Side-chain changes in a minibinder against a Flavobacterium DUF3575 protein

Target, a DUF3575 domain-containing protein: MKYRFLTLLFCFAIITFGQDRIAVNATTLAGFPAVGYEKILGKHTSFQIDAIGSLFNQYNDAPLRFLMITPEFRYYFKSGATGFYVGGHIGGGIFELQKPQYQNTNYYQKGLHYRMGVSVGYLFKLSERLGLEIFAGGGNVQSFYKGYDLTTNTRYEDAKDYNKSGEWMPYRGGCSLVINLE

Starting binder, 65 residues: DEKLEKLLEEFAKIIKKQAEVYAEFITGMLTGDGNSFKKYIKYLKVSLEVFKIFLKIAKELKKQQ

Structure prediction before any mutation:
């Protein structure tokens, strides 16, 4: 067990040093860690998986917990996988948070979602090792959740068995520091 | 240096604002709130401010070389 774990850490360290890019969204500093790994597949193409979550158990007296994962295929118009890109992605995640309409109540919602969409972005090279990315994206979001009472952590009396939401909307973006791996 | 310290203070303030606008956006987005687009635009605007201040900090650091 101990040596298997060390072997996995060593393999992860090797992969990290040989990985193409790590991206860290600025939301990480704001309490929403967001990290992505991007592997360059060709002179114009790449594949990225990113994850964003919340460090907040509570925010403004309500739960604010979530984790979202988004695999994305990217096409960069310049050779060398830099500059302007478009991408297509799917994604999903879990959440435990309060709908805005329930603000100042003891009610909150737990659920999951899945997403399909597109992104556009621009990767600026700052040096051989560092870049800066700005991006935006969106698509269809399908959410499924149940309502709960904060004080009892049980279903509240007028809650439905579940709630379903579906909407075309933007849901991804911001700026990230990009670290090129050897 | 006084200029760099001022930029770092500004950066800390804008990051805190980014937390507010992102929290407002994500809670609506994941639960289907109809105001999500306006909140998304606000989040993007704040994110661009973060980007601009970061570039100013990077430029100031380069001047000290």
């Amino acid at each position: 067990m101990k040596y298997r774990f060390l072997t996995l850490l060593f393999c992860f360290a090797i992969i990290t040093f040989g990985q193409d890019r790590i991206a860290v969204n600025a939301t990480t500093l704001a309490g929403f860690p967001a990290v992505g790994y991007e592997k360059i597949l060709g002179k114009h193409t790449s594949f990225q998986i990113d994850a964003i979550g919340s460090l907040f158990n509570q925010y403004n007296d309500a739960p604010l917990r979530f984790l979202m994962i988004t695999p994305e295929f990217r096409y960069y118009f310049k050779s060398g996988a830099t500059g302007f890109y478009v991408g297509g992605h799917i994604g999903g995640g879990i959440f435990e948070l309060q709908k805005p309409q329930y603000q100042n109540t003891n009610y909150y919602q737990k659920g999951l979602h899945y997403r399909m969409g597109v992104s556009v972005g621009y990767l600026f090279k700052l040096s051989e090792r560092l870049g800066l990315e700005i991006f935006a994206g969106g698509g269809n979001v399908q959410s499924f959740y149940k309502g709960y009472d904060l004080t009892t952590n049980t279903r509240y009396e007028d809650a439905k068995d579940y709630n379903k939401s579906g909407e075309w909307m933007p849901y991804r973006g911001g700026c990230s520091l990009v670290i090129n791996l050897e | 240096d006084e200029k760099l310290e001022k930029l770092l203070e500004e950066f800390a303030k804008i990051i805190k604002k980014q937390a507010e606008v992102y929290a407002e956006f994500i809670t609506g987005m994941l639960t289907g709130d109809g105001n999500s687009f306006k909140k998304y635009i606000k989040y993007l605007k704040v994110s661009l401010e973060v980007f601009k201040i970061f570039l100013k900090i990077a430029k100031e650091l380069k001047k000290q070389q």

The site was a largely hydrophobic surface of strands, edged by loops and a short helix. The binder's first helix ran from target L29 and A30 across F66 and M68 to F95 and L97. Its second lay along target P170 to C175 and reached L132 and I134. All structures and outcomes here were computed, not measured. Each step was compared with the parent, the best design up to that point.

The first step, F51A in the second helix, increased predicted affinity. The phenylalanine had touched target F124, L132, I134 and C175. Alanine kept only C175, while binder L48 gained I134. The large ring may have kept the helix from settling against the strands. This variant became the parent.

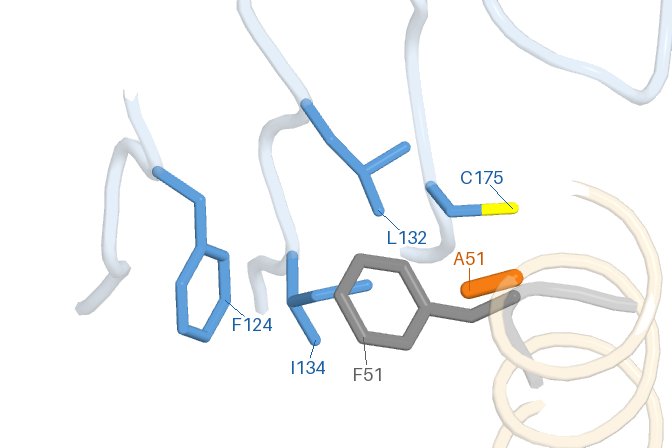
F51A beside target F124, L132, I134 and C175, with the old side chain gray, the new one orange and target residues blue. Each close-up shows one of several predicted models, with close polar atoms joined by dashes; the description keeps to bonds found in a majority of the models.

T31F, at the end of the first helix, was expected to leave affinity intact. The ring kept threonine's contacts with target F95, K99 and Y145 and added L97 and Q109. Binder T27 lost L97 and binder L30 lost F66, which may have offset the gain. The parent stayed.

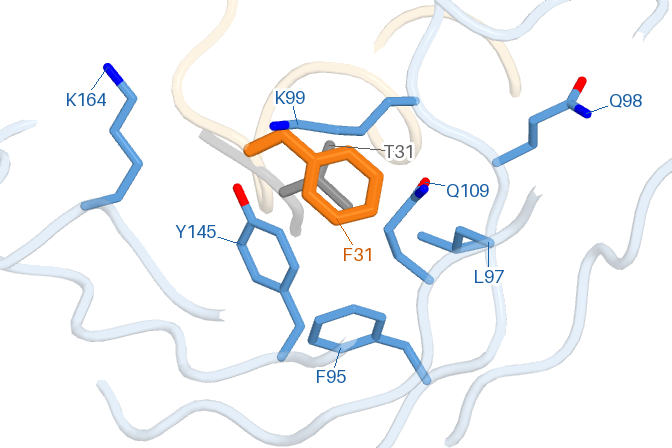
T31F with target F95, L97, K99, Q109 and Y145.

The S47N variant was predicted to bind worse. Both side chains met target G174, but with asparagine, binder Y40, Y43 and L44 each lost a contact along target R172 to G174. Glycines let a helix approach closely, and the larger residue may have disturbed that fit.

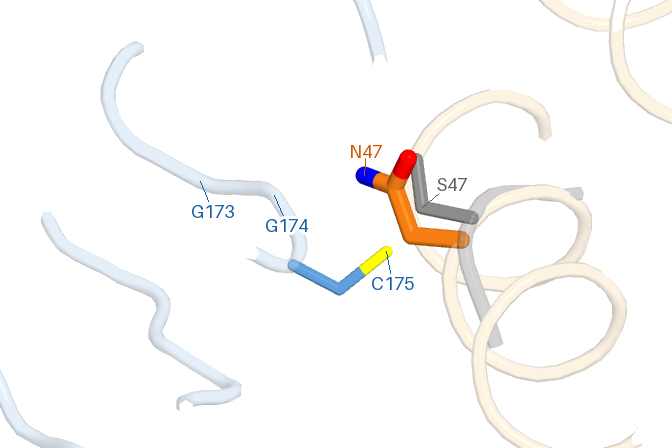
S47N beside target G173, G174 and C175.

I15L, F25S, L48Y and A51F were evaluated together, and the prediction was unfavorable. Binder L15 traded target A30 for A26, S25 lost the ring's contact with target Y171, and Y48 still met I134. The restored F51 again reached target L132 and I134. Its return was a plausible cost given the first step, though the other changes could have contributed.

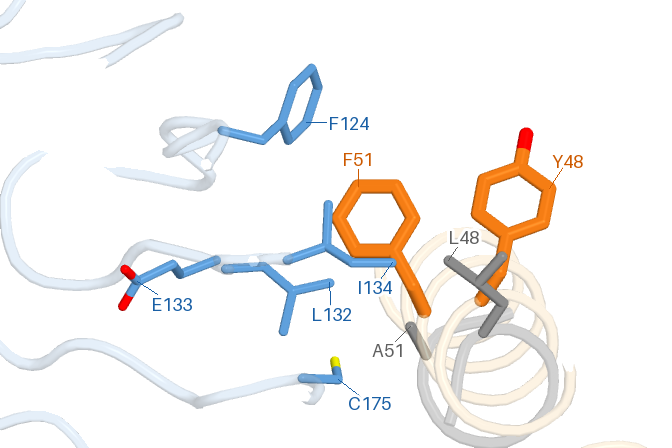
A51F and L48Y near target L132, I134 and C175.

With F11W, A23E, T27G and M29E, predicted binding trailed the parent's. Binder W11 stayed against target L29, E23 added L64, and G27 only grazed L97. E29 kept target M169 and Y171 and gained a backbone-mediated hydrogen bond with R115. Charges beside nonpolar residues and a helix-weakening glycine were both possible liabilities.

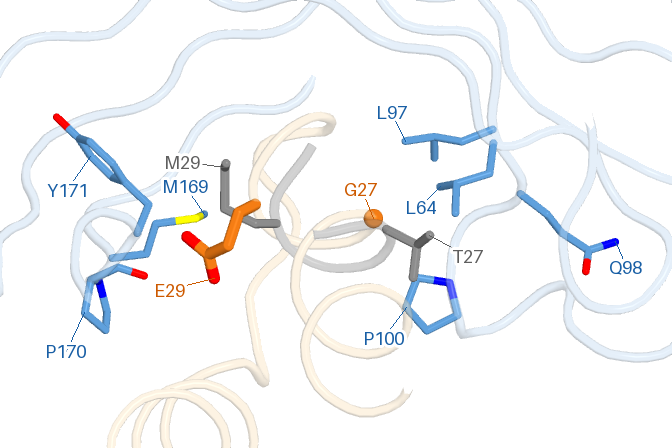
M29E and T27G near target L97, P100, M169 and Y171.

Combining F11L, A19H, T31F and S47N gave a predicted affinity matching the parent's. Binder L11 lost target L29, while H19 hydrogen-bonded to the backbone of target A30 and touched F32. F31 again reached target L97 and Q109, and N47 now hydrogen-bonded to target N25 and the C175 backbone. Gains and losses may have balanced, and the parent stayed.

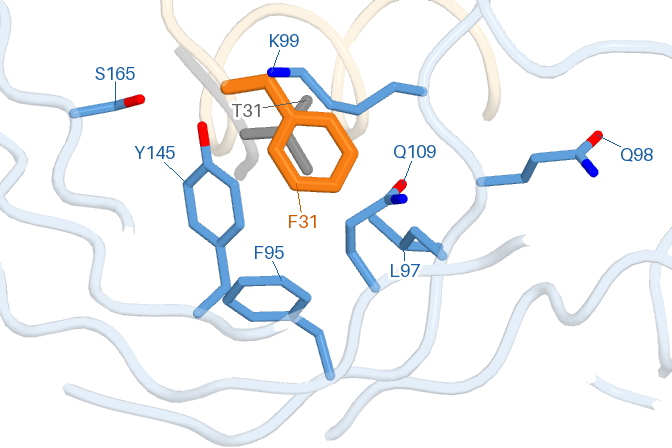
T31F with target F95, L97, K99, Q109, Y145 and S165.

F25I, L30A, Y43I and F54I were expected to lower affinity sharply. Binder I25 lost target Y171, and alanine at 30 gave up leucine's packing against F66, F95, L97 and H113. I43 lost tyrosine's hydrogen bond to the target G173 backbone and most of its packing, while I54 shifted from L177 to L132. Shrinking several interface residues at once probably cost too much buried surface.

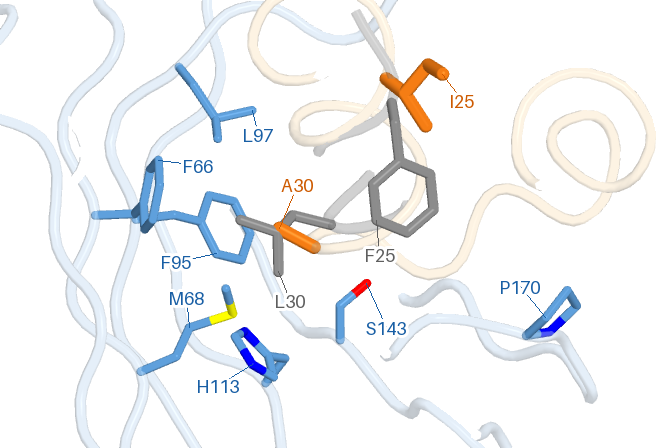
L30A and F25I near target F66, F95, L97, H113 and P170.

The variant carrying L30I and F54S bound worse in the prediction. Isoleucine kept leucine's partners and added target M68, although binder Y22 lost target F66. Serine at 54 no longer reached target L177. That lost hydrophobic contact or the branched shape of isoleucine could have been responsible.

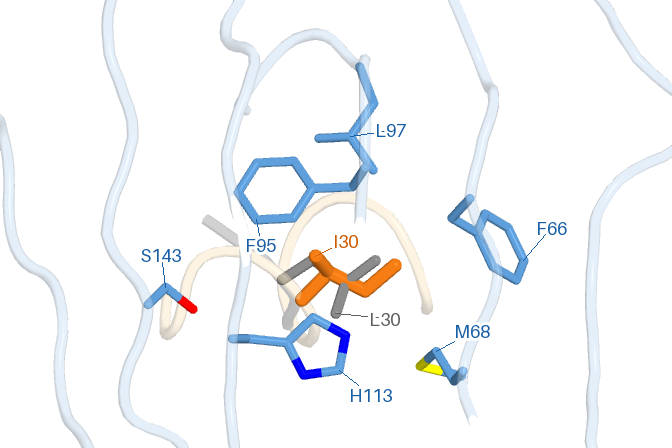
L30I among target F66, M68, F95, L97, H113 and S143.

L44M and A58H were evaluated as a pair, and the prediction was favorable. Leucine had met only target G173, whereas the longer, flexible methionine also covered A136 and G174. Histidine reached target L126, where alanine had made no lasting contact, and binder A51 gained I134. Either change could have helped by extending the second helix's coverage. Both passed into the new parent.

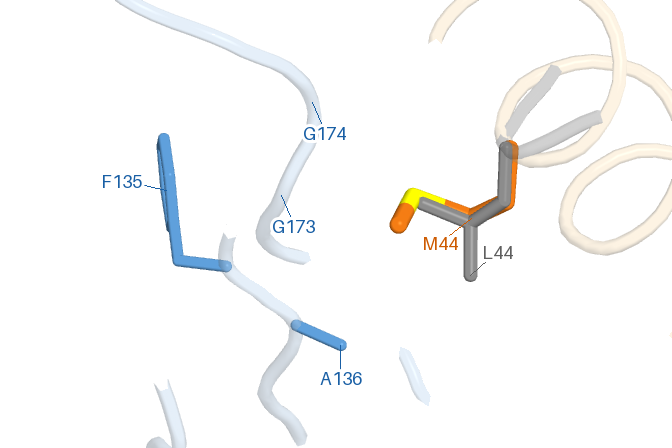
L44M beside target A136, G173 and G174.

Predicted binding with I26W and T27V fell short of the parent's. Tryptophan met the same target residues as isoleucine, F66 and M68, and valine moved from L97 to P100. Binder Y22 and L30 both lost F66, suggesting that the bulky ring displaced its neighbors without finding new partners.

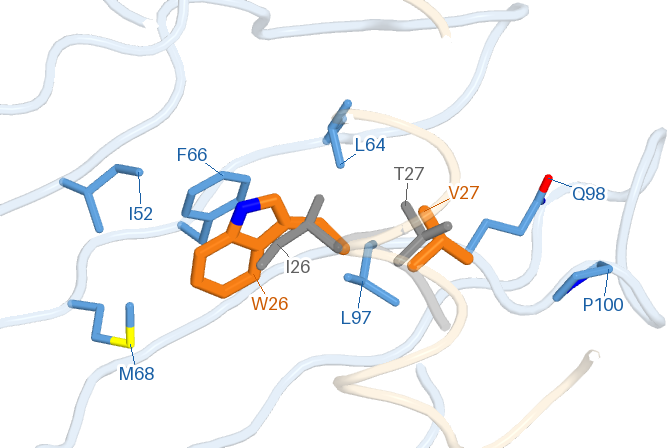
I26W and T27V near target F66, M68, L97 and P100.

I15Y, Q18Y, L48F and L55A together decreased predicted affinity. The two tyrosines kept the earlier contacts on the target's short helix, with Y18 adding A30, and F48 still met target I134. Alanine at 55 nearly lost target L132. The larger rings found little new surface, perhaps too little to repay that loss.

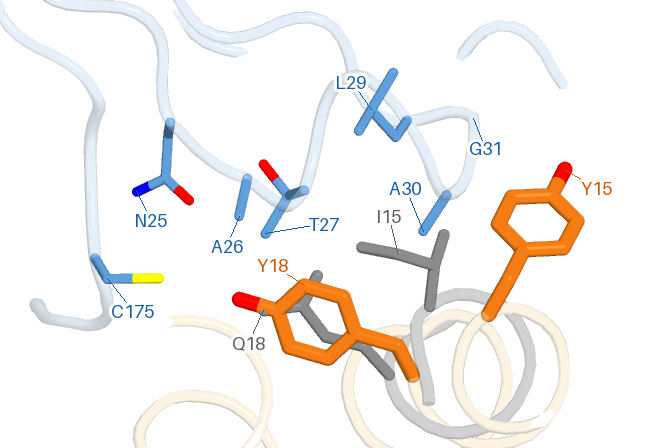
Q18Y and I15Y against target A26, T27, L29 and A30.

Y40R was expected to lower affinity sharply. Tyrosine had hydrogen-bonded to the backbone of target G137 and R172 while lying against P170, Y171 and R172. Arginine made neither bond and touched only M169 and P170. This single change suggested that the site depended on a rigid ring holding a hydroxyl near the target backbone.

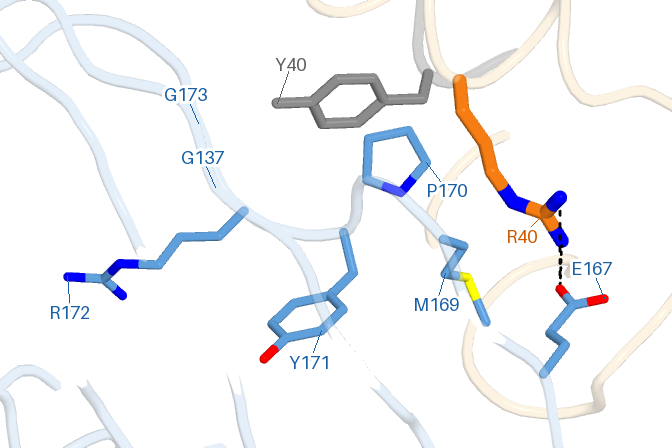
Y40R near target G137, M169, P170, Y171 and R172.

The variant with A19R, F25H, L30H and T31F was predicted to bind better. Binder R19 hydrogen-bonded to the backbone of target A30 and extended to F56 and Y59. H25 kept target Y171 and added a bond to its backbone. H30 gave up target F66 but kept F95 and L97 and bonded to H113, while F31 added L97 and Q109. Since T31F had been neutral on an earlier parent, the gain plausibly came from residues that could both pack and hydrogen-bond, though none was tested alone. All four were carried forward.

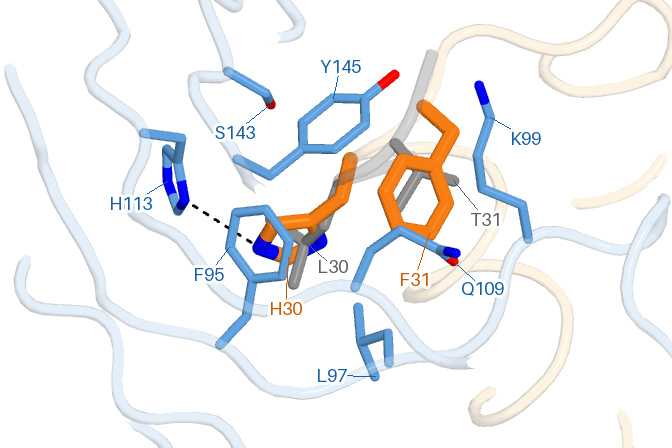
T31F and L30H among target F95, L97, K99, Q109, H113 and Y145.

For R19A, T27V, F37W and S47D, the computed verdict was unfavorable. Alanine at 19 lost the hydrogen bond to target A30 and the reach to F56 and Y59. Binder V27 touched target P100, W37 added M169, and D47 bonded to the C175 backbone. Binder Y40 also lost its bond to target G137, so the losses at either 19 or 40 might have outweighed these additions.

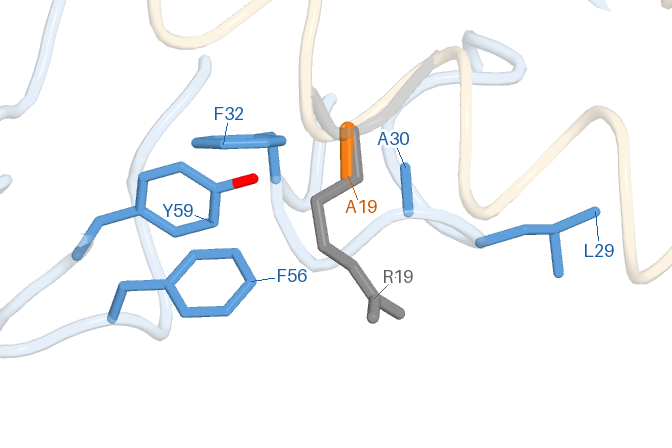
R19A near target A30, F32, F56 and Y59.

With S47N and V50I, predicted binding resembled the parent's. Asparagine still met target G174, and isoleucine added target A26 to valine's contact with C175. Binder Y43 and M44 lost G174, and A51 lost C175. The extra bulk seemed only to redistribute contacts, and the parent stayed.

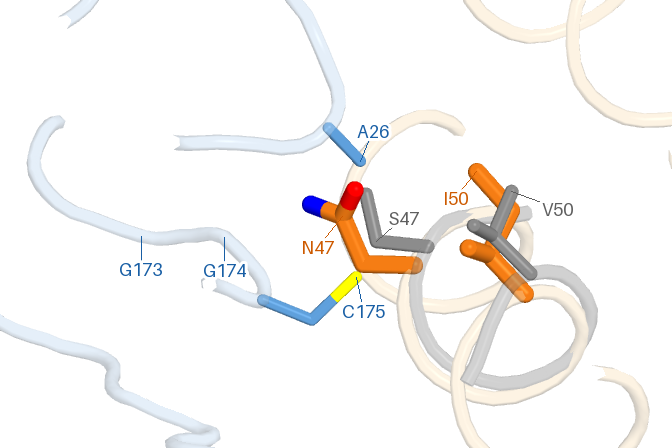
S47N and V50I beside target A26, G174 and C175.

Q18R decreased predicted affinity. Glutamine had rested against target A26 and T27, whereas arginine held no consistent contact. The longer, charged side chain probably suited this small, uncharged patch poorly.

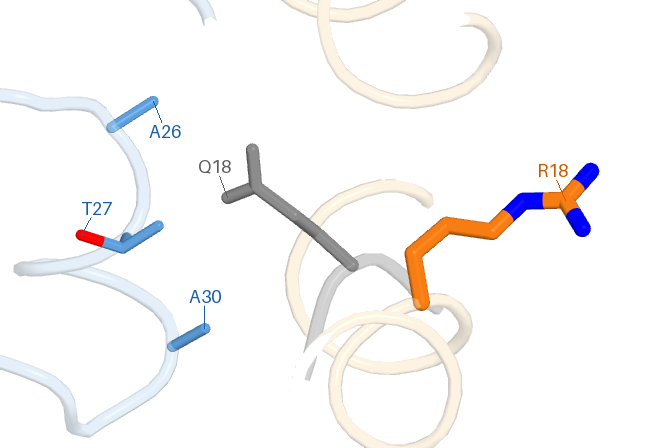
Q18R near target A26, T27 and A30.

The best design came from step 13 and carried A19R, F25H, L30H, T31F, L44M, F51A and A58H. It was predicted to bind far better than the start, with a confidently modelled interface.

Final binder: DEKLEKLLEEFAKIIKKQREVYAEHITGMHFGDGNSFKKYIKYMKVSLEVAKIFLKIHKELKKQQ

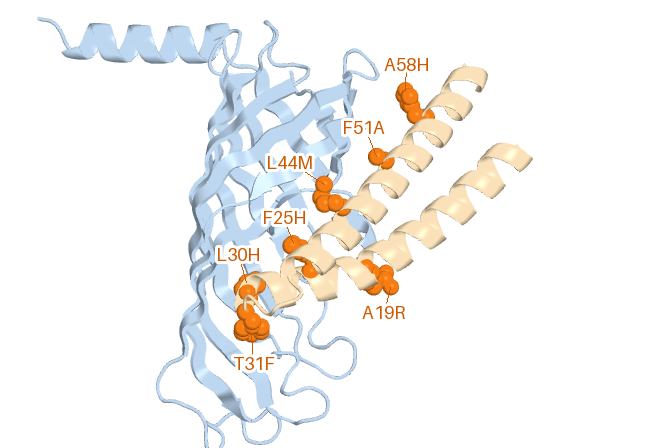
The final complex, with the target pale blue, the binder pale orange and side chains that differ from the start as orange spheres.

Overall, the predictions favored a close-fitting hydrophobic face with hydrogen bonds to the target backbone. Single changes gave the clearest guidance: tyrosine over arginine at binder 40, alanine over phenylalanine at 51, and glutamine over arginine at 18. Serine was the safest choice at 47, opposite target G174, as asparagine there was unfavorable alone and at best neutral in combinations. Position 31 accepted threonine or phenylalanine.

Grouped changes gave less certain support to arginine at binder 19, histidines at 25 and 30 facing target Y171 and H113, methionine at 44 and histidine at 58. They also favored keeping binder I26, M29, Y43, F54 and L55. The predictions argued against shrinking those side chains, placing acids or glycine on the first helix's contact face, and adding large rings where the fit was already close.